Biochemist: The site on this target, a heavy-metal-associated domain-containing protein from Bacteroidota, is mostly polar and charged. How does an antibody Fv grip a surface so comfortable in water?

The target sequence: MRSVKKSATMAIAIVTFLAFTAFTNYKTETVKIQTSAVCGSCESTLKTALSKVDGIKSVSLNVDNAVLTVKYDSKQADTDKIRKAISLAGYDADDVKADPTAYENLHSCCKKDAVH

The starting Fv, numbered sequentially along each chain: VH: EVQLQESGPSLVKPSQTLSLTCSVTGDSVRFYPWSWIRKFPGNKLEYMGYISQDGKTNYHPSLKSRISITRDTSKNQYYLQLNSVTTEDTATYYCASPIIGVWGAGTTVTVSS VL: DIVLTQSPATLSVTPGDSVSLSCRASQSISIYLHWYQQKSHESPRLLIKYAKRLHSGIPSRFSGSGSGTDFTLSINSVETEDFGMYFCQQNQNSIWTFGGGTKLEIK

Here is the predicted structure of the unmutated complex.
Amino acid sequence: MRSVKKSATMAIAIVTFLAFTAFTNYKTETVKIQTSAVCGSCESTLKTALSKVDGIKSVSLNVDNAVLTVKYDSKQADTDKIRKAISLAGYDADDVKADPTAYENLHSCCKKDAVH
Amino acid sequence: EVQLQESGPSLVKPSQTLSLTCSVTGDSVRFYPWSWIRKFPGNKLEYMGYISQDGKTNYHPSLKSRISITRDTSKNQYYLQLNSVTTEDTATYYCASPIIGVWGAGTTVTVSS
Amino acid sequence: DIVLTQSPATLSVTPGDSVSLSCRASQSISIYLHWYQQKSHESPRLLIKYAKRLHSGIPSRFSGSGSGTDFTLSINSVETEDFGMYFCQQNQNSIWTFGGGTKLEIK
């Protein structure tokens, strides 16, 4: 009776642990992308754009140096997809230039040469 | 705060391979693209190439046949290898991410017999 | 390669003078022009990015202007710590290039 209870409890804990470890074993990666973003409203635009990319976990912009920190599931996203999404939002992303149409649609305070 | 420090030989003989190390502190080397830049006597700066966050490289075409940029994420380092050097490769070598404004202090390499 | 021509090669001034440094590109680089300062025995320091945008921590006496092929770095009221080399750099394409530099020296 006690041995069966211990075995059942250990089996339940192992199953839940294995399910938890399988679920939490996604490869969460961090990447930092140099962008042309200039202000806090740029962060909101970039968060919205990256939310449409499968696997994005978090997005944070440092406005002082324009570096975007992106945490993502490496099974679903990669740095090329992330740079493309930033470009399509109107911002440079490392050596990927902003999509010209998206850039022109940015408010003037968000343009690359805006003075702050 | 990200900091960079170059290390390697100060003297290399012609035809040999120049190997330099950049040690990165304050953040992971895998998070940023990283460049090598050199400054010749006479203050001319040359961009040599970079390694991206996913390990892909882009080299200046004039160096493509003899340059290699690699990294080791476990040591938090990235590297320059420049093959078949000549006296024209004498320069101060910097590891850098220029647009973010992060540079190493530079290391002077002389190519001489 | 996109050639960046800086002028003058040397600029001798007294602290308190205001100066302008020129960088001219061999073809349009839009606003992809950045300015660096390098003092003796130091690494380059980013001053201005995207032609006009002052980098964080850089004094407001530095400013940048221009687009296309003609760019200017201005220093209003030069201070003694400003003497050294100034380089422009372009990244309009994947083959980055630097200008030849302007030496700012004390008269």

Structural biologist: It has to replace the water it displaces with suitable partners. VH faces the target's strand from E29 to Q34, while VL reaches loops around S36, D92 and K112. Every structure and effect we discuss comes from a computed model of the interface, not from measurement.

Biochemist: Each step modifies the best design so far, the parent. What happens with Y to I at position 50 and S to G at position 56, both in VL CDR-L2?

Structural biologist: The modelled interface deteriorates. VL Y50 lies against the target's S36 and K112 and hydrogen-bonds to D92, whereas isoleucine only grazes Q34, T35 and A66. VL G56 gives up a faint contact with target D64. The lost ring is the likelier cause, though the mutations come together.

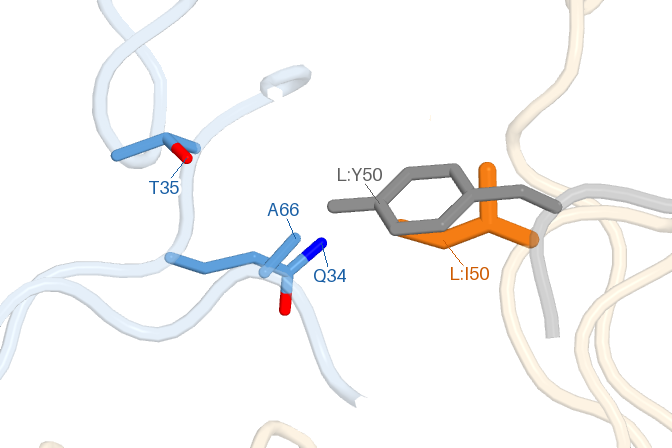
VL Y to I at position 50 near target Q34, T35 and A66, with the old binder overlaid on the new pose, the old side chain gray, the new one orange and target residues blue. These views use one predicted model apiece and draw its polar contacts as dashes; the text goes by what most predictions agree on, which may be fewer bonds.

Biochemist: And in VH, R to K at position 30 with I to E at position 99?

Structural biologist: A predicted loss. Lysine keeps the charge but not the salt bridge to target E29. VH E99, in CDR-H3, still rests on target Q34, where a charge may be costly to shield from water. VH F31 also loses its backbone hydrogen bond to target K32.

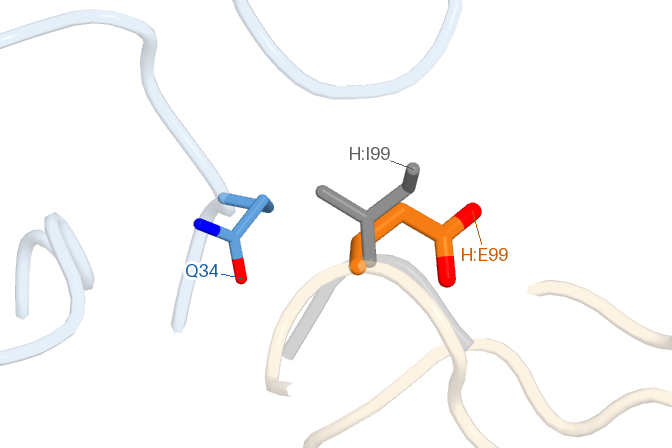
VH I to E at position 99, with target Q34.

Biochemist: What about Y to L at position 50 and R to N at position 53 in VL?

Structural biologist: That design is predicted to bind much worse. In the parent, VL R53 hydrogen-bonds to the target's S36 backbone and leans on V38, beside VL Y50. Replacing both may leave that loop unsupported, but the new residues cannot be placed reliably.

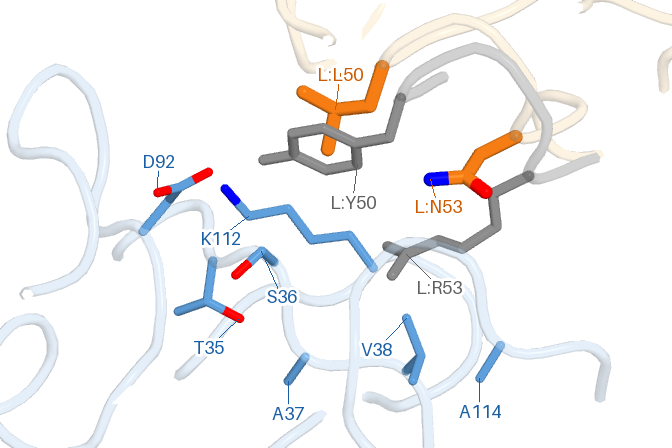
VL Y to L at position 50 and R to N at position 53, with target residues including S36, V38, D92 and K112.

Biochemist: Suppose the only mutation is I to Q at position 100 in VH.

Structural biologist: It is predicted to be harmful. Both side chains merely brush the target's Q34 and V67, so the contacts do not explain the loss.

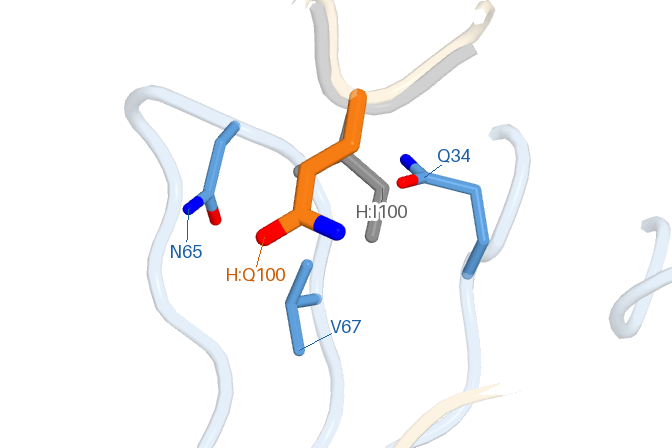
VH I to Q at position 100, with target Q34, N65 and V67.

Biochemist: How about F to N at position 31 in VH, with S to T at position 56 in VL?

Structural biologist: The pair brings a predicted loss. VH N31, in CDR-H1, keeps the backbone hydrogen bond and packing with target K32, but no longer covers T30 as the ring does. VL T56 gains a hydrogen bond to the target's D64 backbone, apparently too little to compensate.

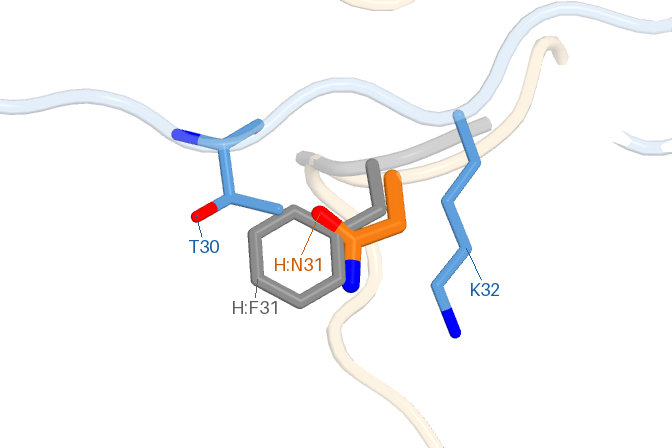
VH F to N at position 31, with target T30 and K32.

Biochemist: Then Y to M at position 32 and I to L at position 99, both in VH?

Structural biologist: The modelled interface improves, and this becomes the parent. VH M32 still packs against target K32, and VH L99 against Q34. VH D27 adds packing to its salt bridge with target K32, while VH D54 loses a hydrogen bond to T79. The new side chains may fit the strand more comfortably, but neither can be credited alone.

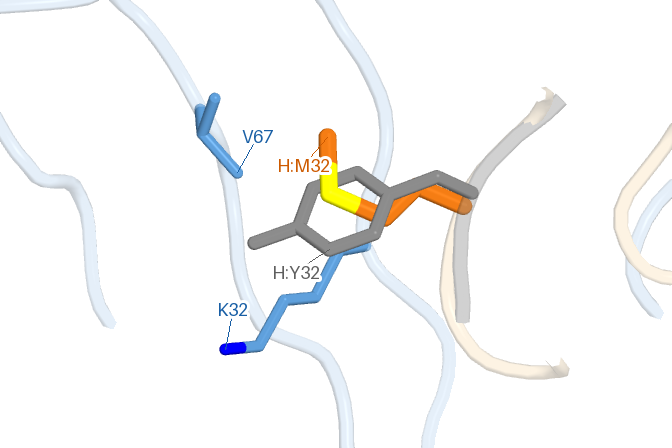
VH Y to M at position 32, with target K32 and V67.

Biochemist: What does R to K at position 53 in VL do?

Structural biologist: It is predicted to weaken binding. Arginine hydrogen-bonds to the target backbone at S36 and K112 and packs against V38, while lysine only skims V38 and H116. Charge alone seems insufficient here, probably because the broad guanidinium group can reach several acceptors at once.

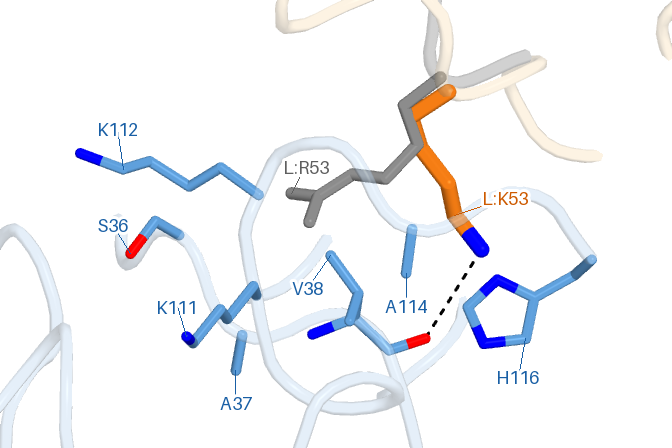
VL R to K at position 53, with target residues including S36, V38, K112 and H116.

Biochemist: And I to L at position 31 in VL CDR-L1?

Structural biologist: A predicted gain, so it joins the parent. Isoleucine touches the target's K112 and D113, and leucine keeps only D113. Moving the branch away from the backbone may ease the fit, but the contacts offer no clear reason.

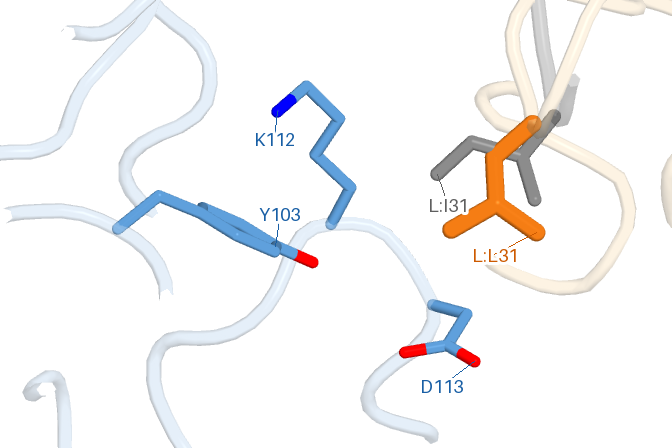
VL I to L at position 31, with target Y103, K112 and D113.

Biochemist: What comes of D to Y at position 54 in VH, with Y to F at position 50 in VL?

Structural biologist: The modelled interface deteriorates sharply. VH Y54, in CDR-H2, removes a repulsion with target D80, packs against V31, T79 and R83, and hydrogen-bonds to D94. Yet VH F31 and VH Y50 lose their hydrogen bonds to target K32 and D95, so the added bulk may disturb the fit. VL F50 keeps its packing but has no hydroxyl for target D92. Either mutation could be responsible.

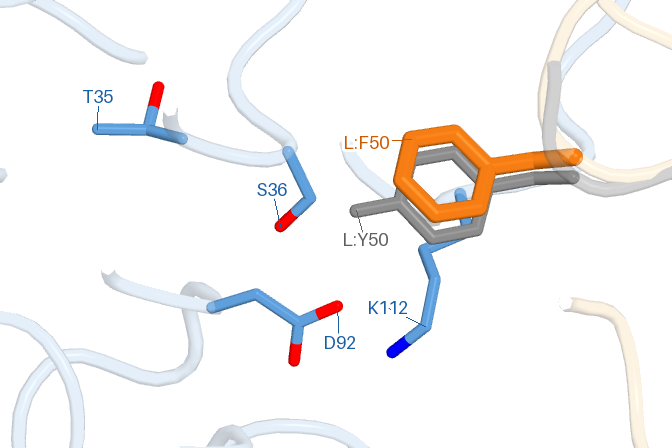
VL Y to F at position 50, with target T35, S36, D92 and K112.

Biochemist: Take P to Q at position 33 with I to Q at position 100, in VH.

Structural biologist: This is predicted to bind better, and both are carried forward. In this parent, VH I100 packs against target Q34 and V67. Glutamine makes a backbone hydrogen bond to Q34 and packs against N65 and V67, while VH M32 also reaches Q34 and V67. VH Q33, like the proline, has only glancing contacts. Since VH Q100 alone is a predicted loss in the starting design, context seems to matter, perhaps through a CDR-H1 freed of proline.

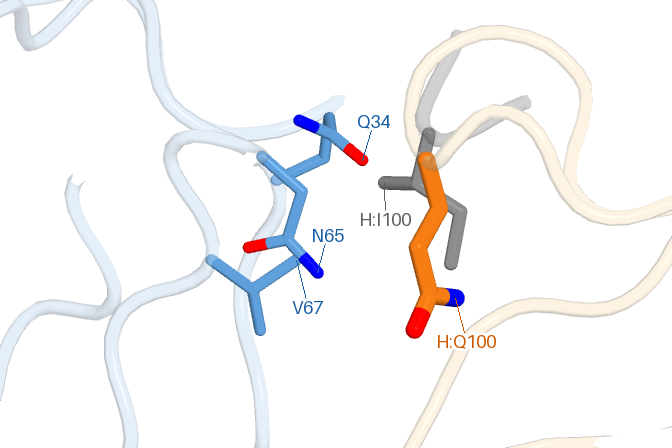
VH I to Q at position 100, with target Q34, N65 and V67.

Biochemist: What about F to Y at position 31 in VH?

Structural biologist: It is predicted to be harmless, with no gain, so the parent stays. Either ring covers the target's T30 and K32 and keeps the backbone hydrogen bond. The hydroxyl finds no partner on the target.

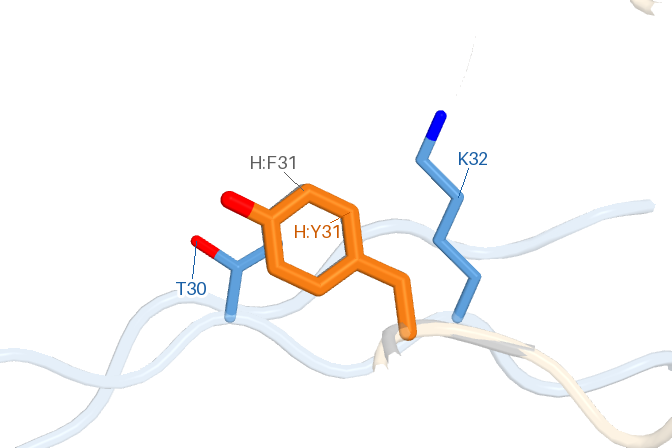
VH F to Y at position 31, with target T30 and K32.

Biochemist: And in VL CDR-L3, Q to Y at position 92 with W to S at position 96?

Structural biologist: The prediction hardly moves. VL Y92 keeps the backbone hydrogen bond to target K97 and adds packing there. VL W96 only grazes target D95, so serine presumably has little to lose. Neither is kept.

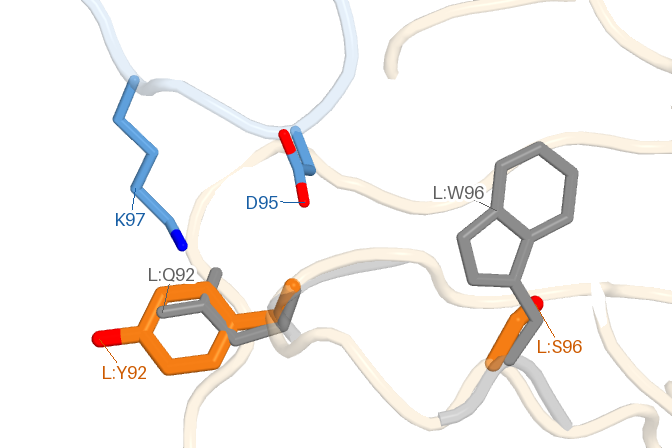
VL Q to Y at position 92 and W to S at position 96, with target D95 and K97.

Biochemist: How does R to L at position 30 in VH fare with Y to V at position 50 in VL?

Structural biologist: It gives a large predicted loss. VH L30 cannot form the salt bridge to target E29. VL V50 still touches target K112 but not S36, and the hydrogen bonds from VL R53 to S36 and VL Q92 to K97 disappear. Those wider losses suggest that the ring helps seat VL.

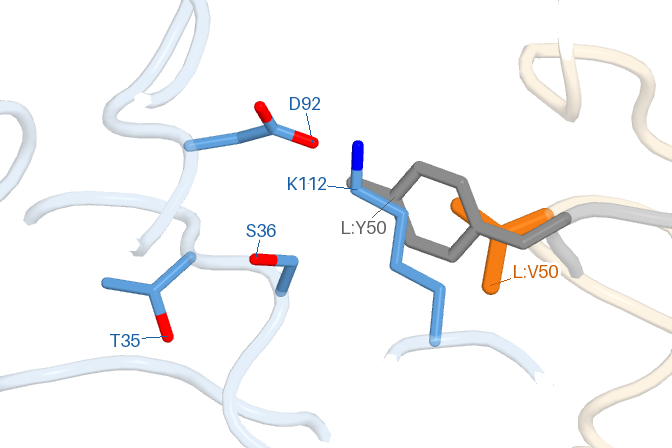
VL Y to V at position 50, with target T35, S36, D92 and K112.

Biochemist: Consider M to T at position 32 and Q to D at position 53 in VH.

Structural biologist: Together they are predicted to be very harmful. VH T32 hydrogen-bonds to the target's K32 backbone but loses methionine's reach to Q34 and V67. VH Q53 hydrogen-bonds to target R83, D94 and the K32 backbone. Aspartate instead forms a salt bridge with R83 and a hydrogen bond to T79, but puts a negative charge beside D94. A neutral amide, both donor and acceptor, probably suits these mixed charges better.

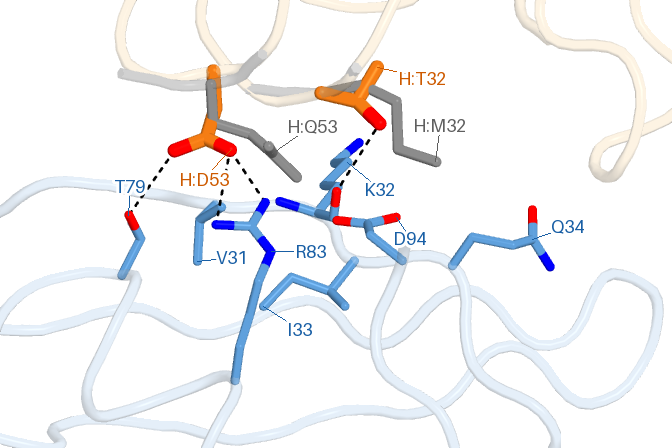
VH M to T at position 32 and Q to D at position 53, with target residues including K32, Q34, T79, R83 and D94.

Biochemist: What of Y to N at position 50 and Q to Y at position 100 in VH?

Structural biologist: Predicted binding is about the same, and the parent stands. VH N50 loses tyrosine's hydrogen bond and packing with target D95, but VH Q33 now bonds to D95, possibly compensating. VH Y100 preserves glutamine's contacts, although VH M32 slips off target Q34 and V67.

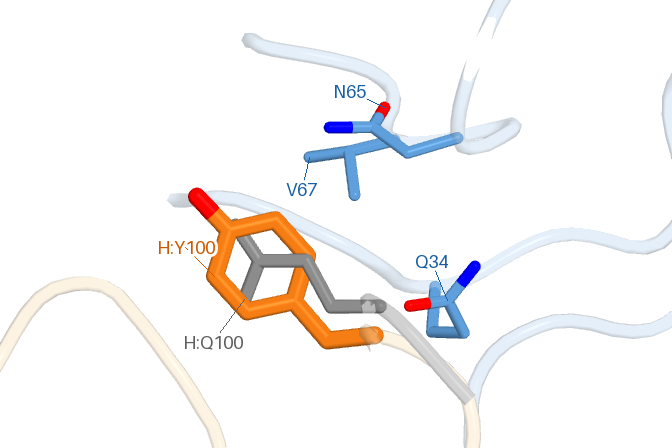
VH Q to Y at position 100, with target Q34, N65 and V67.

Biochemist: And Q to E at position 100 in VH?

Structural biologist: That is predicted to be neutral and is not kept. Glutamate retains the hydrogen bond to target Q34 and the packing against N65 and V67. The bond uses the backbone, which may explain the tolerance.

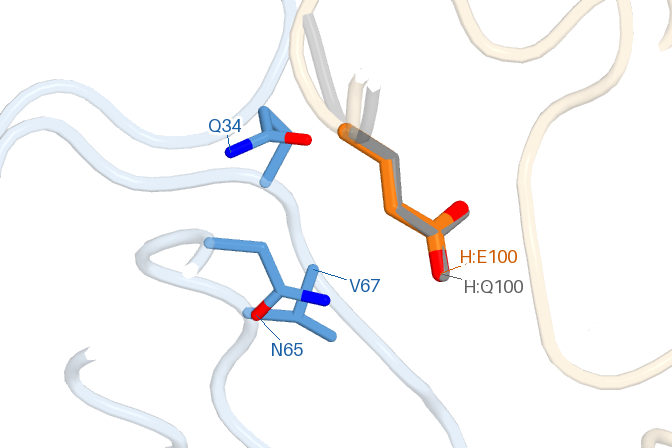
VH Q to E at position 100, with target Q34, N65 and V67.

Biochemist: What happens with R to E at position 30 in VH and S to P at position 56 in VL?

Structural biologist: The modelled interface is about as good as the parent's. VH E30 loses the salt bridge to target E29, while VL P56 rests on D64 as serine does. Unless proline offsets it, the bridge matters little, so earlier predicted losses involving VH R30 may owe more to the accompanying mutations.

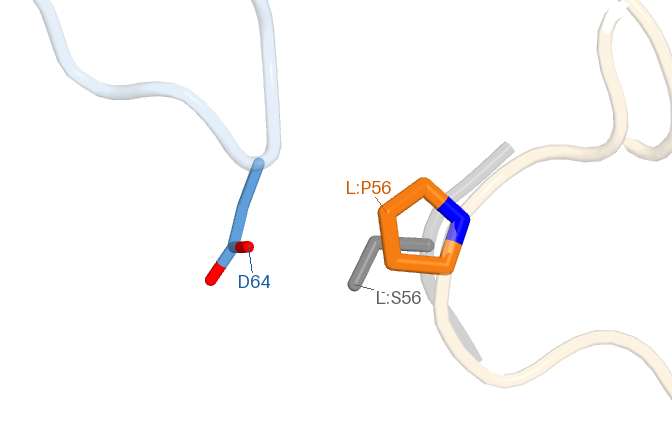
VL S to P at position 56, with target D64.

Biochemist: Which design comes out best overall?

Structural biologist: The one carrying VH M32, Q33, L99 and Q100 with VL L31. Its modelled interface is confident, and it is predicted to bind far better than the start.

Its sequences: VH: EVQLQESGPSLVKPSQTLSLTCSVTGDSVRFMQWSWIRKFPGNKLEYMGYISQDGKTNYHPSLKSRISITRDTSKNQYYLQLNSVTTEDTATYYCASPLQGVWGAGTTVTVSS VL: DIVLTQSPATLSVTPGDSVSLSCRASQSISLYLHWYQQKSHESPRLLIKYAKRLHSGIPSRFSGSGSGTDFTLSINSVETEDFGMYFCQQNQNSIWTFGGGTKLEIK

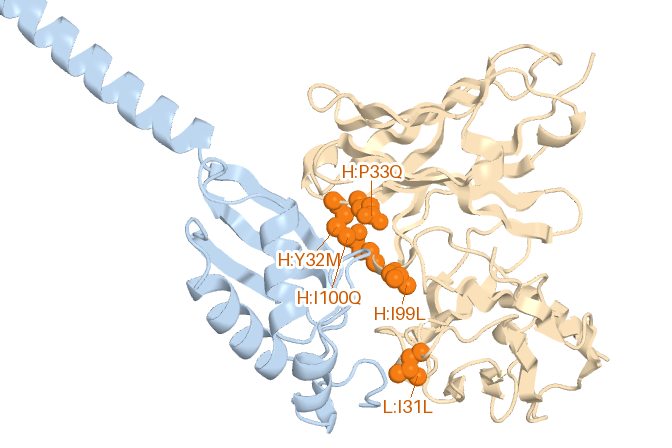
The whole final complex, with the target pale blue, the binder pale orange and side chains that differ from the start as orange spheres.

Biochemist: So what does this target want from a binder?

Structural biologist: Along the target's T30 to Q34 strand, the predictions favor an aromatic ring at VH position 31, methionine at 32 and leucine at 99, with backbone hydrogen bonds from VH positions 31 and 100. With VH Q33 present, position 100 accepts glutamine, glutamate or tyrosine. Neutral VH Q53 suits the target's R83 and D94. In VL, they favor Y50 and R53 against the S36 loop and L31 beside target D113.

They disfavor lysine at VL position 53 and, with less certainty because those mutations come in pairs, replacing VL Y50, shrinking VH F31 or M32, adding bulk at VH position 54, or putting an acid at VH position 53 or 99.